Client: My target is the B5 domain of the phenylalanine--tRNA ligase beta subunit from Chlorobium luteolum. The site is a helical surface, partly hydrophobic and partly charged, with flanking loops. My binder is an antibody Fv.

Target: PALLVLPFRPRRANELLGTAIETDAMQAMLARIGFRTLALDEGVMQVEVPSCRIDVLQEIDLIEEVARLHGYDNIEA

Starting design: VH: EVQLVQSGAEVKKPGSSVKVSCKASGGTFRLYAISWVRQAPGQGLEWMGGISPVLGTINYAQKFQGRVTITADESTSTAYMELSSLRSEDTAVYYCARGFLSFRRIGSWGQGTLVTVSS VL: NFMLTQPHSVSESPGKTVTISCTRSSGGFGSLAVYWYQQRPGSAPTTVIYRANERSSGVPDRFSGSIDSSSNSASLTISGLKTEDEADYYCQSIDISLNILVFGGGTKLTVL

Predicted complex (target, then binder):
Amino acid sequence: PALLVLPFRPRRANELLGTAIETDAMQAMLARIGFRTLALDEGVMQVEVPSCRIDVLQEIDLIEEVARLHGYDNIEA
Amino acid sequence: EVQLVQSGAEVKKPGSSVKVSCKASGGTFRLYAISWVRQAPGQGLEWMGGISPVLGTINYAQKFQGRVTITADESTSTAYMELSSLRSEDTAVYYCARGFLSFRRIGSWGQGTLVTVSS
Amino acid sequence: NFMLTQPHSVSESPGKTVTISCTRSSGGFGSLAVYWYQQRPGSAPTTVIYRANERSSGVPDRFSGSIDSSSNSASLTISGLKTEDEADYYCQSIDISLNILVFGGGTKLTVL
């Protein structure tokens, strides 16, 4: 069966988190933990979710992975 | 470090309601998600529901659907859980617990609020 | 809907190793969908294991978590057991379809 693919918007992630993480840094972070980028077009990454990550269902779950890898301490109020 | 401080113990009569508060300090409240978990005397942990304000989502365990209302006030960094139509079986310690973005991923816990329901 | 089944109690001597199991009745855990909580008597729970095998800050190295997909179970292993480890331990997973949390029934660890 095909793996889940989620749209992921680096700009939206930065807006929500209050960060300025580069798109290629976010892609590298996600790749480190098994999330493969299938396409990047007009600011939207199409991210393939590893089958073992049943806890990742929506873009917000990918945003949380970026936040975790970036470091919660680096996210200011 | 993020701290969750809950309102004090309450004694309630059957049929009434209780509203427990959970104030967060430290961190970025707008990104917090809050779960409510209760524990009856001598019993295990029971998830009641959770709220993720940034996602605009609220979920309740089926057992509590219709009796529980969970809210959050970003301006005061406080989450609330209100349980109505109280019965003696609702006597328990009620905990709030914090996740980041999603209430599905609990990191830190409040100190608990004892609610006693007796006539 | 699924259940998480834990042994009601386990006991072991100081210095030894104990393993607390958590078996999921249906559906898979996934590699990172289990958390472990410690609750000492009279206290609030604390998170000891995130995401199957990550320790919370301040949790000693002797605490470790694992998942065995073939048996659909997760385990909390405590080595070098100390009397201060005496507590109730709860596993927790996610019911993805309902977007809710499910706790195991808890395991009382006694250190004799």
């Amino acid at each position: 069966p095909a793996l889940l693919v989620l749209p992921f918007r680096p700009r939206r992630a930065n807006e929500l988190l209050g960060t300025a993480i580069e798109t290629d840094a976010m892609q590298a972070m996600l790749a480190r933990i098994g999330f493969r980028t299938l396409a990047l077009d007009e600011g939207v990454m199409q991210v393939e979710v590893p089958s073992c990550r049943i806890d990742v269902l929506q873009e917000i779950d990918l945003i949380e992975e970026v936040a975790r890898l970036h470091g919660y301490d680096n996210i200011e109020a | 470090e993020v701290q969750l401080v809950q309102s004090g113990a309450e004694v309630k009569k059957p049929g009434s309601s209780v509203k427990v508060s959970c104030k967060a300090s430290g961190g970025t409240f707008r990104l917090y998600a809050i779960s409510w978990v209760r524990q009856a005397p001598g019993q295990g942990l029971e998830w009641m529901g959770g709220i993720s304000p940034v996602l605009g989502t609220i979920n309740y365990a089926q057992k509590f659907q219709g009796r529980v209302t969970i809210t959050a006030d970003e301006s005061t960094s406080t989450a609330y859980m209100e349980l109505s139509s109280l019965r003696s079986e609702d006597t328990a310690v009620y905990y709030c617990a914090r996740g980041f973005l999603s209430f599905r991923r609990i990191g830190s816990w409040g100190q608990g609020t004892l609610v006693t329901v007796s006539s | 809907n699924f259940m998480l089944t834990q042994p009601h109690s386990v006991s072991e001597s100081p210095g030894k190793t104990v393993t607390i199991s958590c078996t999921r009745s249906s559906g898979g855990f996934g590699s990172l969908a289990v958390y472990w909580y410690q609750q000492r008597p009279g206290s609030a729970p604390t998170t000891v294991i995130y995401r199957a095998n990550e320790r919370s800050s301040g949790v000693p190295d002797r605490f470790s978590g694992s998942i065995d997909s073939s048996s659909n179970s997760a385990s909390l292993t405590i080595s070098g057991l100390k009397t201060e480890d005496e507590a109730d331990y709860y596993c927790q997973s996610i019911d993805i379809s309902l977007n809710i949390l499910v706790f195991g029934g808890g395991t009382k660890l006694t250190v004799l």

Consultant: Every structure and verdict here comes from computation, not from measurement. Numbering is sequential along each chain. H: and L: mark the binder's heavy and light chains, and unprefixed residues are the target's. Each variant is compared with the parent, the best design so far.

Client: L:N53, in CDR-L2, has no stable contact with the target. Is L:N53D enhancing, neutral or detrimental for affinity?

Consultant: Neutral, by prediction, so the parent stays. The aspartate finds no partner either, which probably explains why its charge matters little.

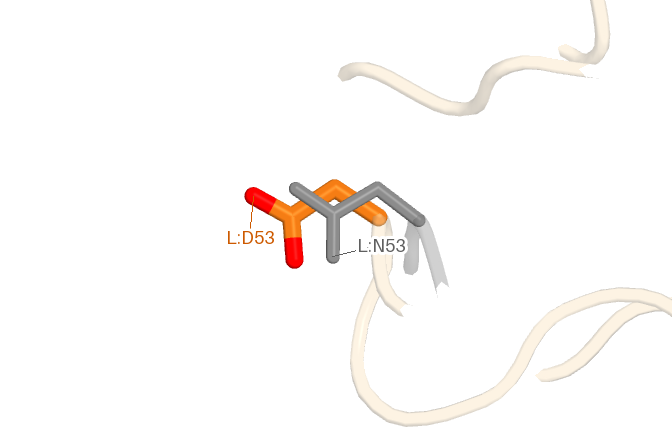
L:N53D, with the old side chain gray and the new one orange; target residues, blue in close-ups, are too distant to appear. In every panel, a dashed line is a polar contact in that particular model; the discussion ignores those that don't recur across predictions.

Client: L:S31, in CDR-L1, rests against C52, and their backbones share a hydrogen bond. Verdict on L:S31F?

Consultant: Neutral in the model, and not kept. Phenylalanine preserves both interactions, as a backbone bond needs no particular side chain. Elsewhere, H:L31 slips off L16.

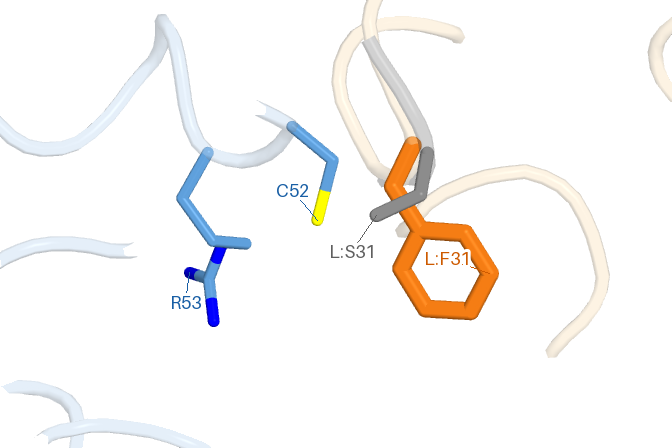
L:S31F beside target residues C52 and R53.

Client: L:A52, in CDR-L2, makes no lasting contact. Can you tell me whether L:A52N improves affinity?

Consultant: Yes, predicted affinity improves, and this becomes the parent. The asparagine lies against I54 and the pose shifts: H:L55 reaches L16, H:L101 reaches L17, and H:R104 hydrogen-bonds to Q58. Some contacts go, including the backbone bond to C52. The gain may owe as much to repositioning as to the larger side chain's own contact.

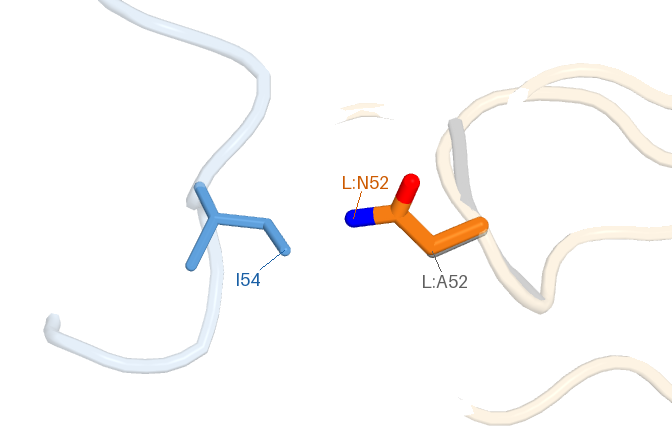
L:A52N near I54, with the old binder overlaid on the new pose.

Client: H:V54 in CDR-H2 touches L16, and H:L101 in CDR-H3 sits among L17, I60, I63 and E64. L:R51 in CDR-L2 pairs with D55 and E65, close to the positive R53 and R68. Would you expect H:V54T, H:L101Y and L:R51Y together to help engagement?

Consultant: No, they should hinder it severely, and the parent stands. No reliable pose emerges. Tyrosine might crowd the leucine's hydrophobic patch, and removing the arginine forfeits salt bridges, but no single replacement can be blamed.

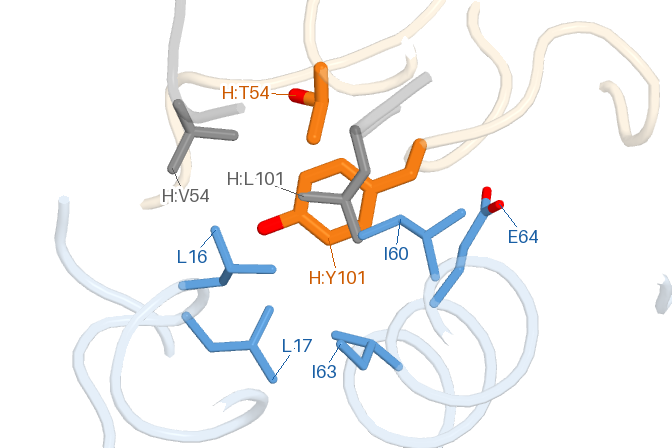
H:L101Y and H:V54T with L16, L17, I60, I63 and E64.

Client: H:L31 in CDR-H1 grazes L16, L17 and I75. H:R104 in CDR-H3 bonds to Q58 and forms a salt bridge with D61, while L:N52 touches I54. How would you classify H:L31A with H:R104T and L:N52G?

Consultant: Strongly detrimental to predicted affinity, so they are dropped. The binder cannot be placed with confidence. All three side chains shrink, plausibly sacrificing packing and charge pairing, though their effects cannot be separated.

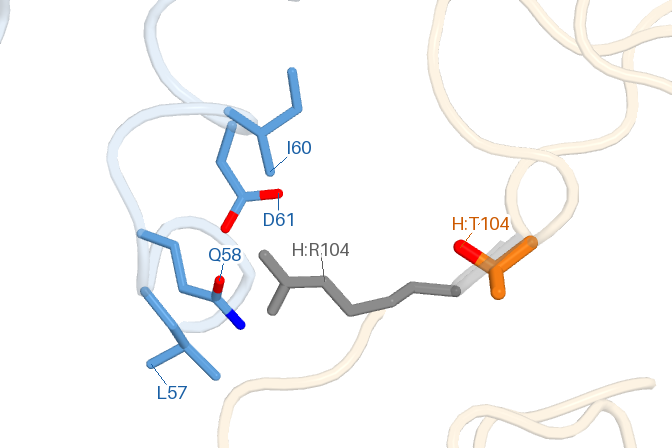
H:R104T with L57, Q58, I60 and D61.

Client: H:R105, in CDR-H3, forms salt bridges with D55 and D61 but lies near R53. Verdict on H:R105Y?

Consultant: Detrimental, as modelled, and the arginine stays. Tyrosine hydrogen-bonds to Y72 in a shifted pose. H:F100 gains I75 and L:E54 pairs with R68, but H:L55 leaves L16 and H:L101 leaves I60. The new contacts apparently cannot make up for losing that packing and a positive charge facing acidic residues.

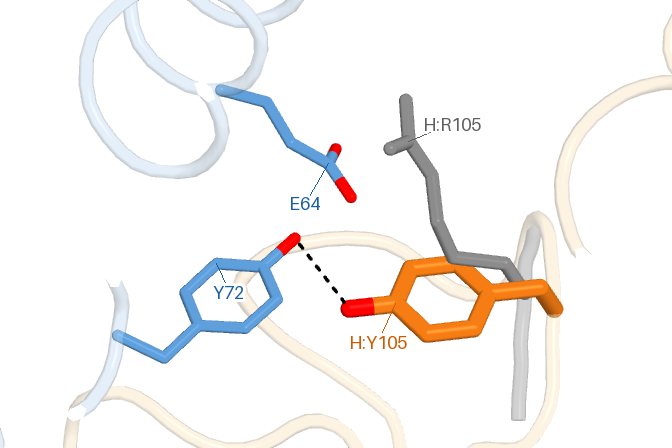
H:R105Y with E64 and Y72, the old binder overlaid on the new pose.

Client: H:T28, in CDR-H1, touches A77. Does H:T28I improve affinity?

Consultant: Yes, computed affinity improves, giving a new parent. Isoleucine keeps A77 and adds I75. It branches like threonine but is longer and has no hydroxyl, which probably suits these nonpolar loop residues.

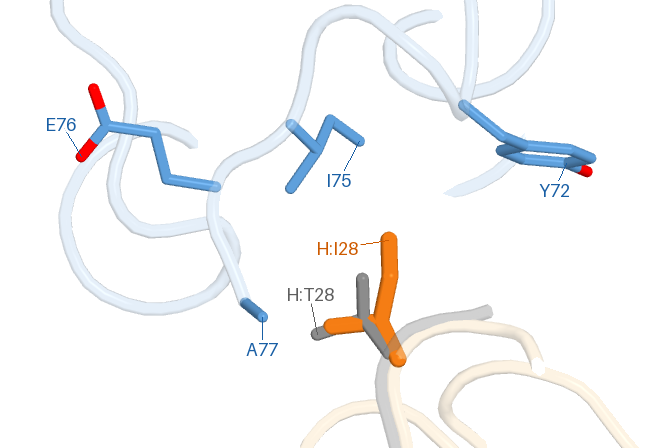
H:T28I with Y72, I75, E76 and A77.

Client: In this parent H:L31 contacts L17, L:Y35 in CDR-L1 brushes D55, and L:R51 lies near R53 and R68. Would you expect H:L31Y, L:Y35E and L:R51K together to help?

Consultant: No, they should greatly hinder engagement, and none is kept. There is no dependable pose to interpret. Glutamate could be repelled by D55, but either accompanying replacement could also be responsible.

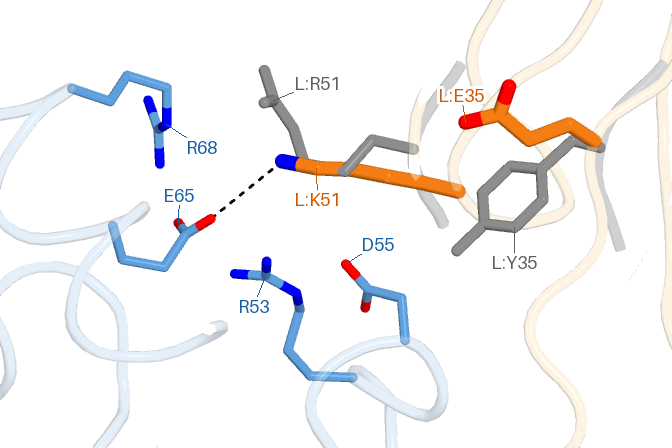
L:R51K and L:Y35E with R53, D55, E65 and R68.

Client: Take L:R51 alone, with those like charges, R53 and R68, nearby. Is L:R51Q enhancing, neutral or detrimental?

Consultant: Detrimental in the prediction, so the parent holds. Glutamine only skims I54 and D55, and H:L31 loses L17. The arginine pairs with E65 in some other models, so its charge may be useful despite its positive neighbours.

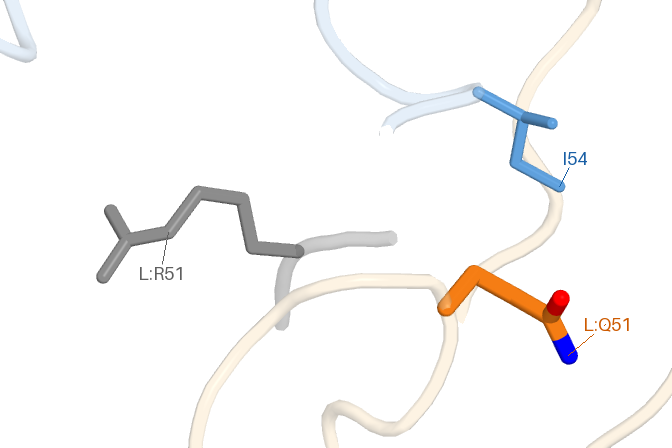
L:R51Q near I54, the old binder overlaid on the new pose.

Client: H:L55, in CDR-H2, lies against L16 and I60. Verdict on H:L55E?

Consultant: Predicted to be detrimental, and not adopted. Glutamate keeps I60 but loses L16, and H:L101 loses L17, although H:I28 gains E76 and L:E54 pairs with R68. A carboxylate is probably a poor match for this hydrophobic surface, especially with D61 nearby.

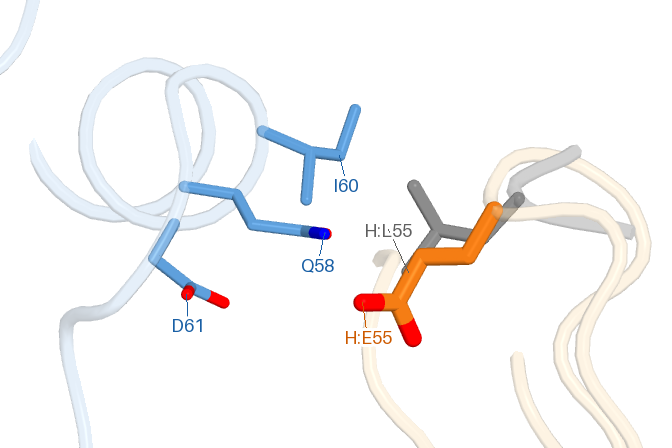
H:L55E with Q58, I60 and D61, the old binder overlaid on the new pose.

Client: H:I34 in CDR-H1, H:S102 in CDR-H3 and L:N53 all lack consistent target contacts. Does combining H:I34T, H:S102H and L:N53D improve affinity?

Consultant: Yes, modelled affinity improves, and all three enter the parent. The histidine leans on I60 and hydrogen-bonds to E64, while the other two remain without partners. H:I28 gains E76, though H:R30 loses bonds to the target backbone and H:L31 leaves L17. Histidine's longer reach is a plausible cause, and L:N53D alone is neutral in the starting design, but H:I34T may also contribute.

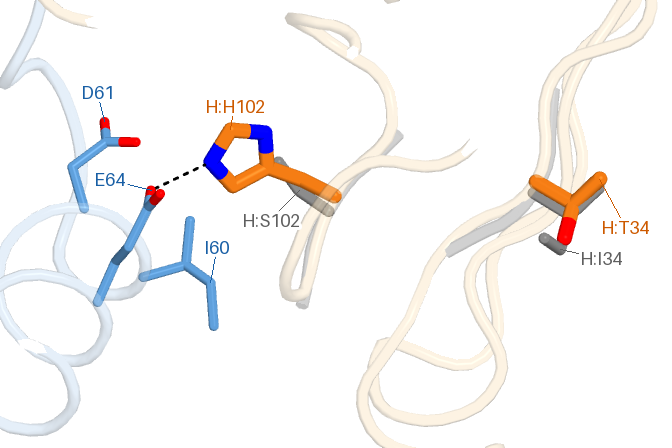
H:S102H and H:I34T with I60, D61 and E64.

Client: H:L101 now nestles against I60, I63 and E64. Would you expect H:L101I to help engagement?

Consultant: No, it should hinder it badly, so leucine stays. Isoleucine keeps I60 and E64 but misses I63, and the bond from H:H102 to E64 disappears. These side chains are equal in size, so shape is the likely issue: branching closer to the backbone seems to spoil the fit against the helix.

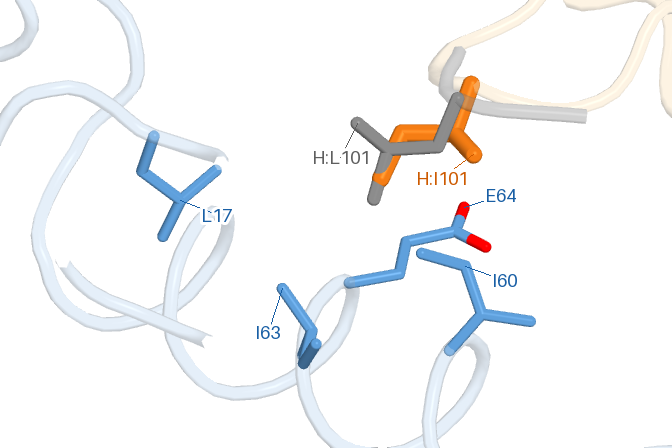
H:L101I with L17, I60, I63 and E64.

Client: L:L32, in CDR-L1, makes glancing contact with I54 and L57. How would you classify L:L32T?

Consultant: Detrimental to computed affinity, and the parent is unchanged. Threonine grazes only I54. A shorter, more polar residue may cover this nonpolar spot less well, though such faint contacts are thin evidence.

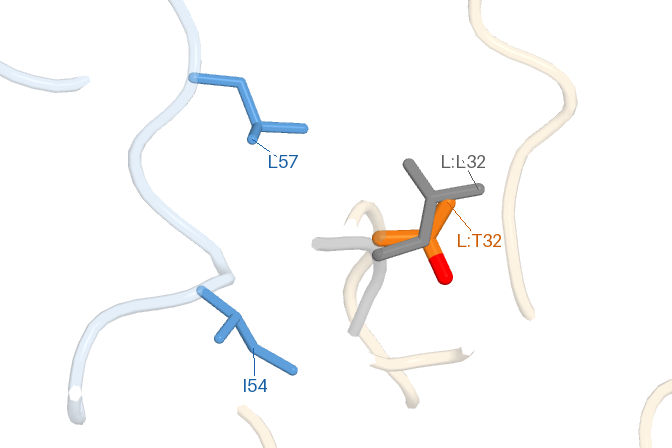
L:L32T with I54 and L57.

Client: H:I28 touches I75, E76 and A77, H:R104 pairs with D61, and H:I106 in CDR-H3 has no regular partner. Verdict on H:I28T, H:R104F and H:I106L together?

Consultant: Strongly detrimental in the model, so all are discarded. Threonine hardly reaches E76, and neither other new residue holds a contact. H:H102 loses its bond to E64, and H:R105 its bridge to D55. Undoing the earlier gain at H:I28 and removing a charge pair probably both cost something, in unknown shares.

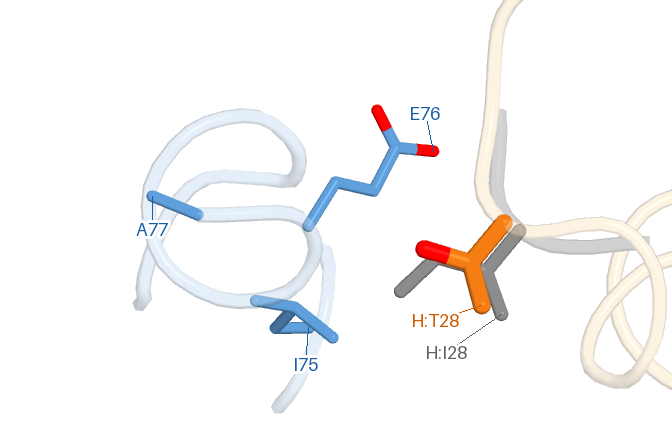
H:I28T with I75, E76 and A77.

Client: L:Y35 only brushes D55. Does L:Y35K improve affinity?

Consultant: No, predicted affinity drops sharply, and tyrosine stays. Lysine forms no stable contact, even with the acidic D55, while H:R105 gains packing against E64. The contacts don't explain so large a loss. Perhaps the aromatic ring supports the binder's own loops.

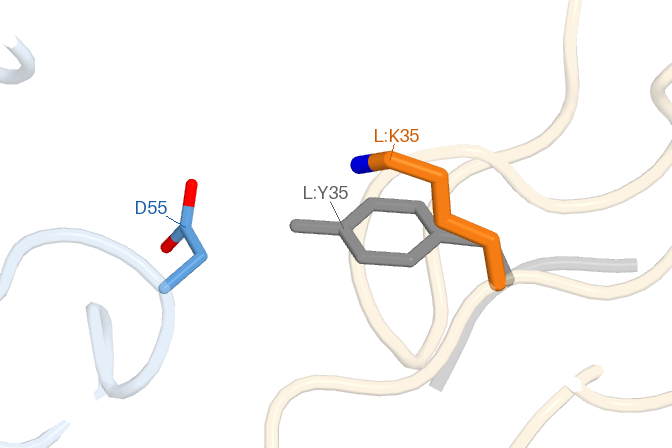
L:Y35K with D55.

Client: H:H102 rests on I60 and hydrogen-bonds to E64. Would you expect H:H102I to help engagement?

Consultant: No, engagement seems unaffected in the prediction, so histidine remains. Isoleucine keeps I60 without the hydrogen bond, and H:L55 regains L16. Covering I60 may matter more than the bond, or the regained packing may compensate.

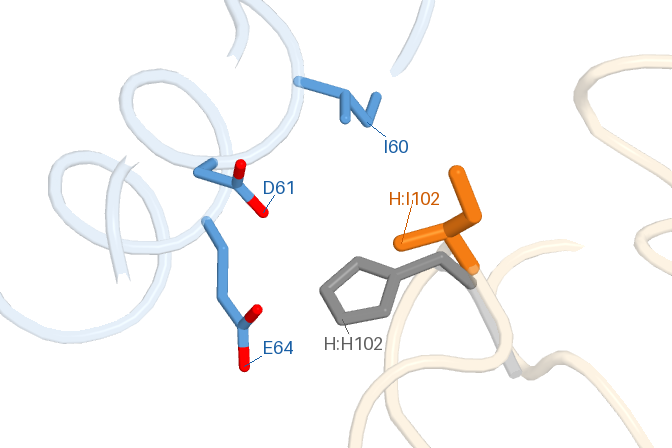
H:H102I with I60, D61 and E64.

Client: H:I28 lies along I75, E76 and A77. Is H:I28F enhancing, neutral or detrimental?

Consultant: Detrimental to expected affinity, and not kept. Phenylalanine retains only A77, although H:L101 picks up L17. The flat ring seems to fit this loop less well than a branched aliphatic side chain.

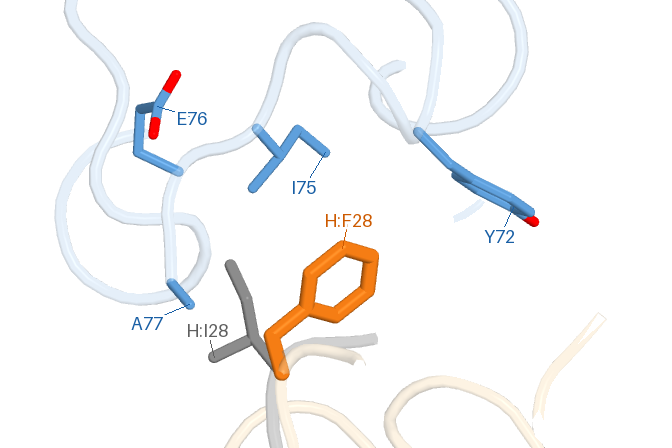
H:I28F with Y72, I75, E76 and A77.

Client: Which design comes out best overall?

Consultant: The one carrying H:T28I, H:I34T, H:S102H, L:A52N and L:N53D. It is predicted to be far better than the start, with moderate confidence in its modelled interface.

Final design: VH: EVQLVQSGAEVKKPGSSVKVSCKASGGIFRLYATSWVRQAPGQGLEWMGGISPVLGTINYAQKFQGRVTITADESTSTAYMELSSLRSEDTAVYYCARGFLHFRRIGSWGQGTLVTVSS VL: NFMLTQPHSVSESPGKTVTISCTRSSGGFGSLAVYWYQQRPGSAPTTVIYRNDERSSGVPDRFSGSIDSSSNSASLTISGLKTEDEADYYCQSIDISLNILVFGGGTKLTVL

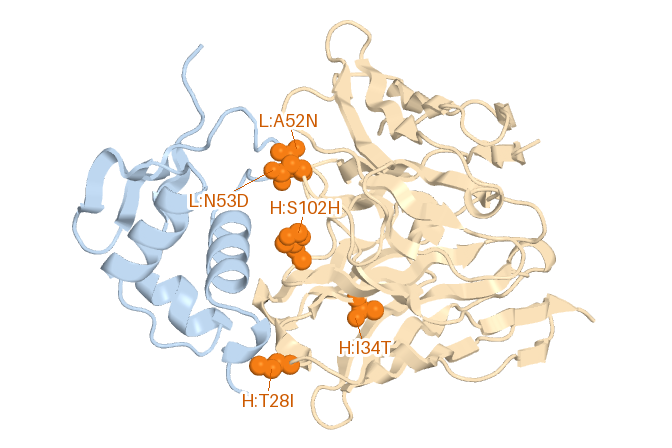
The whole final complex, with the target pale blue, the binder pale orange and side chains that differ from the start as orange spheres.

Client: What does this target want from a binder?

Consultant: The predictions favor a closely fitted hydrophobic centre bordered by positive charges. CDR-H3 supplies most of it. Leucine at H:101 fits against I60, I63 and E64, and histidine or isoleucine at H:102 covers I60. H:F100 lies across L17, E64, A67 and Y72, though no variant tests it. H:R104 pairs with D61, H:R105 with D55 and E64, and L:R51 with E65. Single replacements support keeping the latter two arginines, while the evidence for H:R104 comes only from combinations.

Around that centre, they favor isoleucine at H:28 for the loop from I75 to A77, leucine at H:55 beside I60, and asparagine over alanine at L:52, although its I54 contact does not persist in the final model.

They argue against neutralizing those arginines, putting an acid at H:55, or treating hydrophobic residues as interchangeable, as with isoleucine at H:101 or phenylalanine at H:28. They also favor keeping L:L32 and especially L:Y35, since a residue that hardly meets the target can still be costly to replace.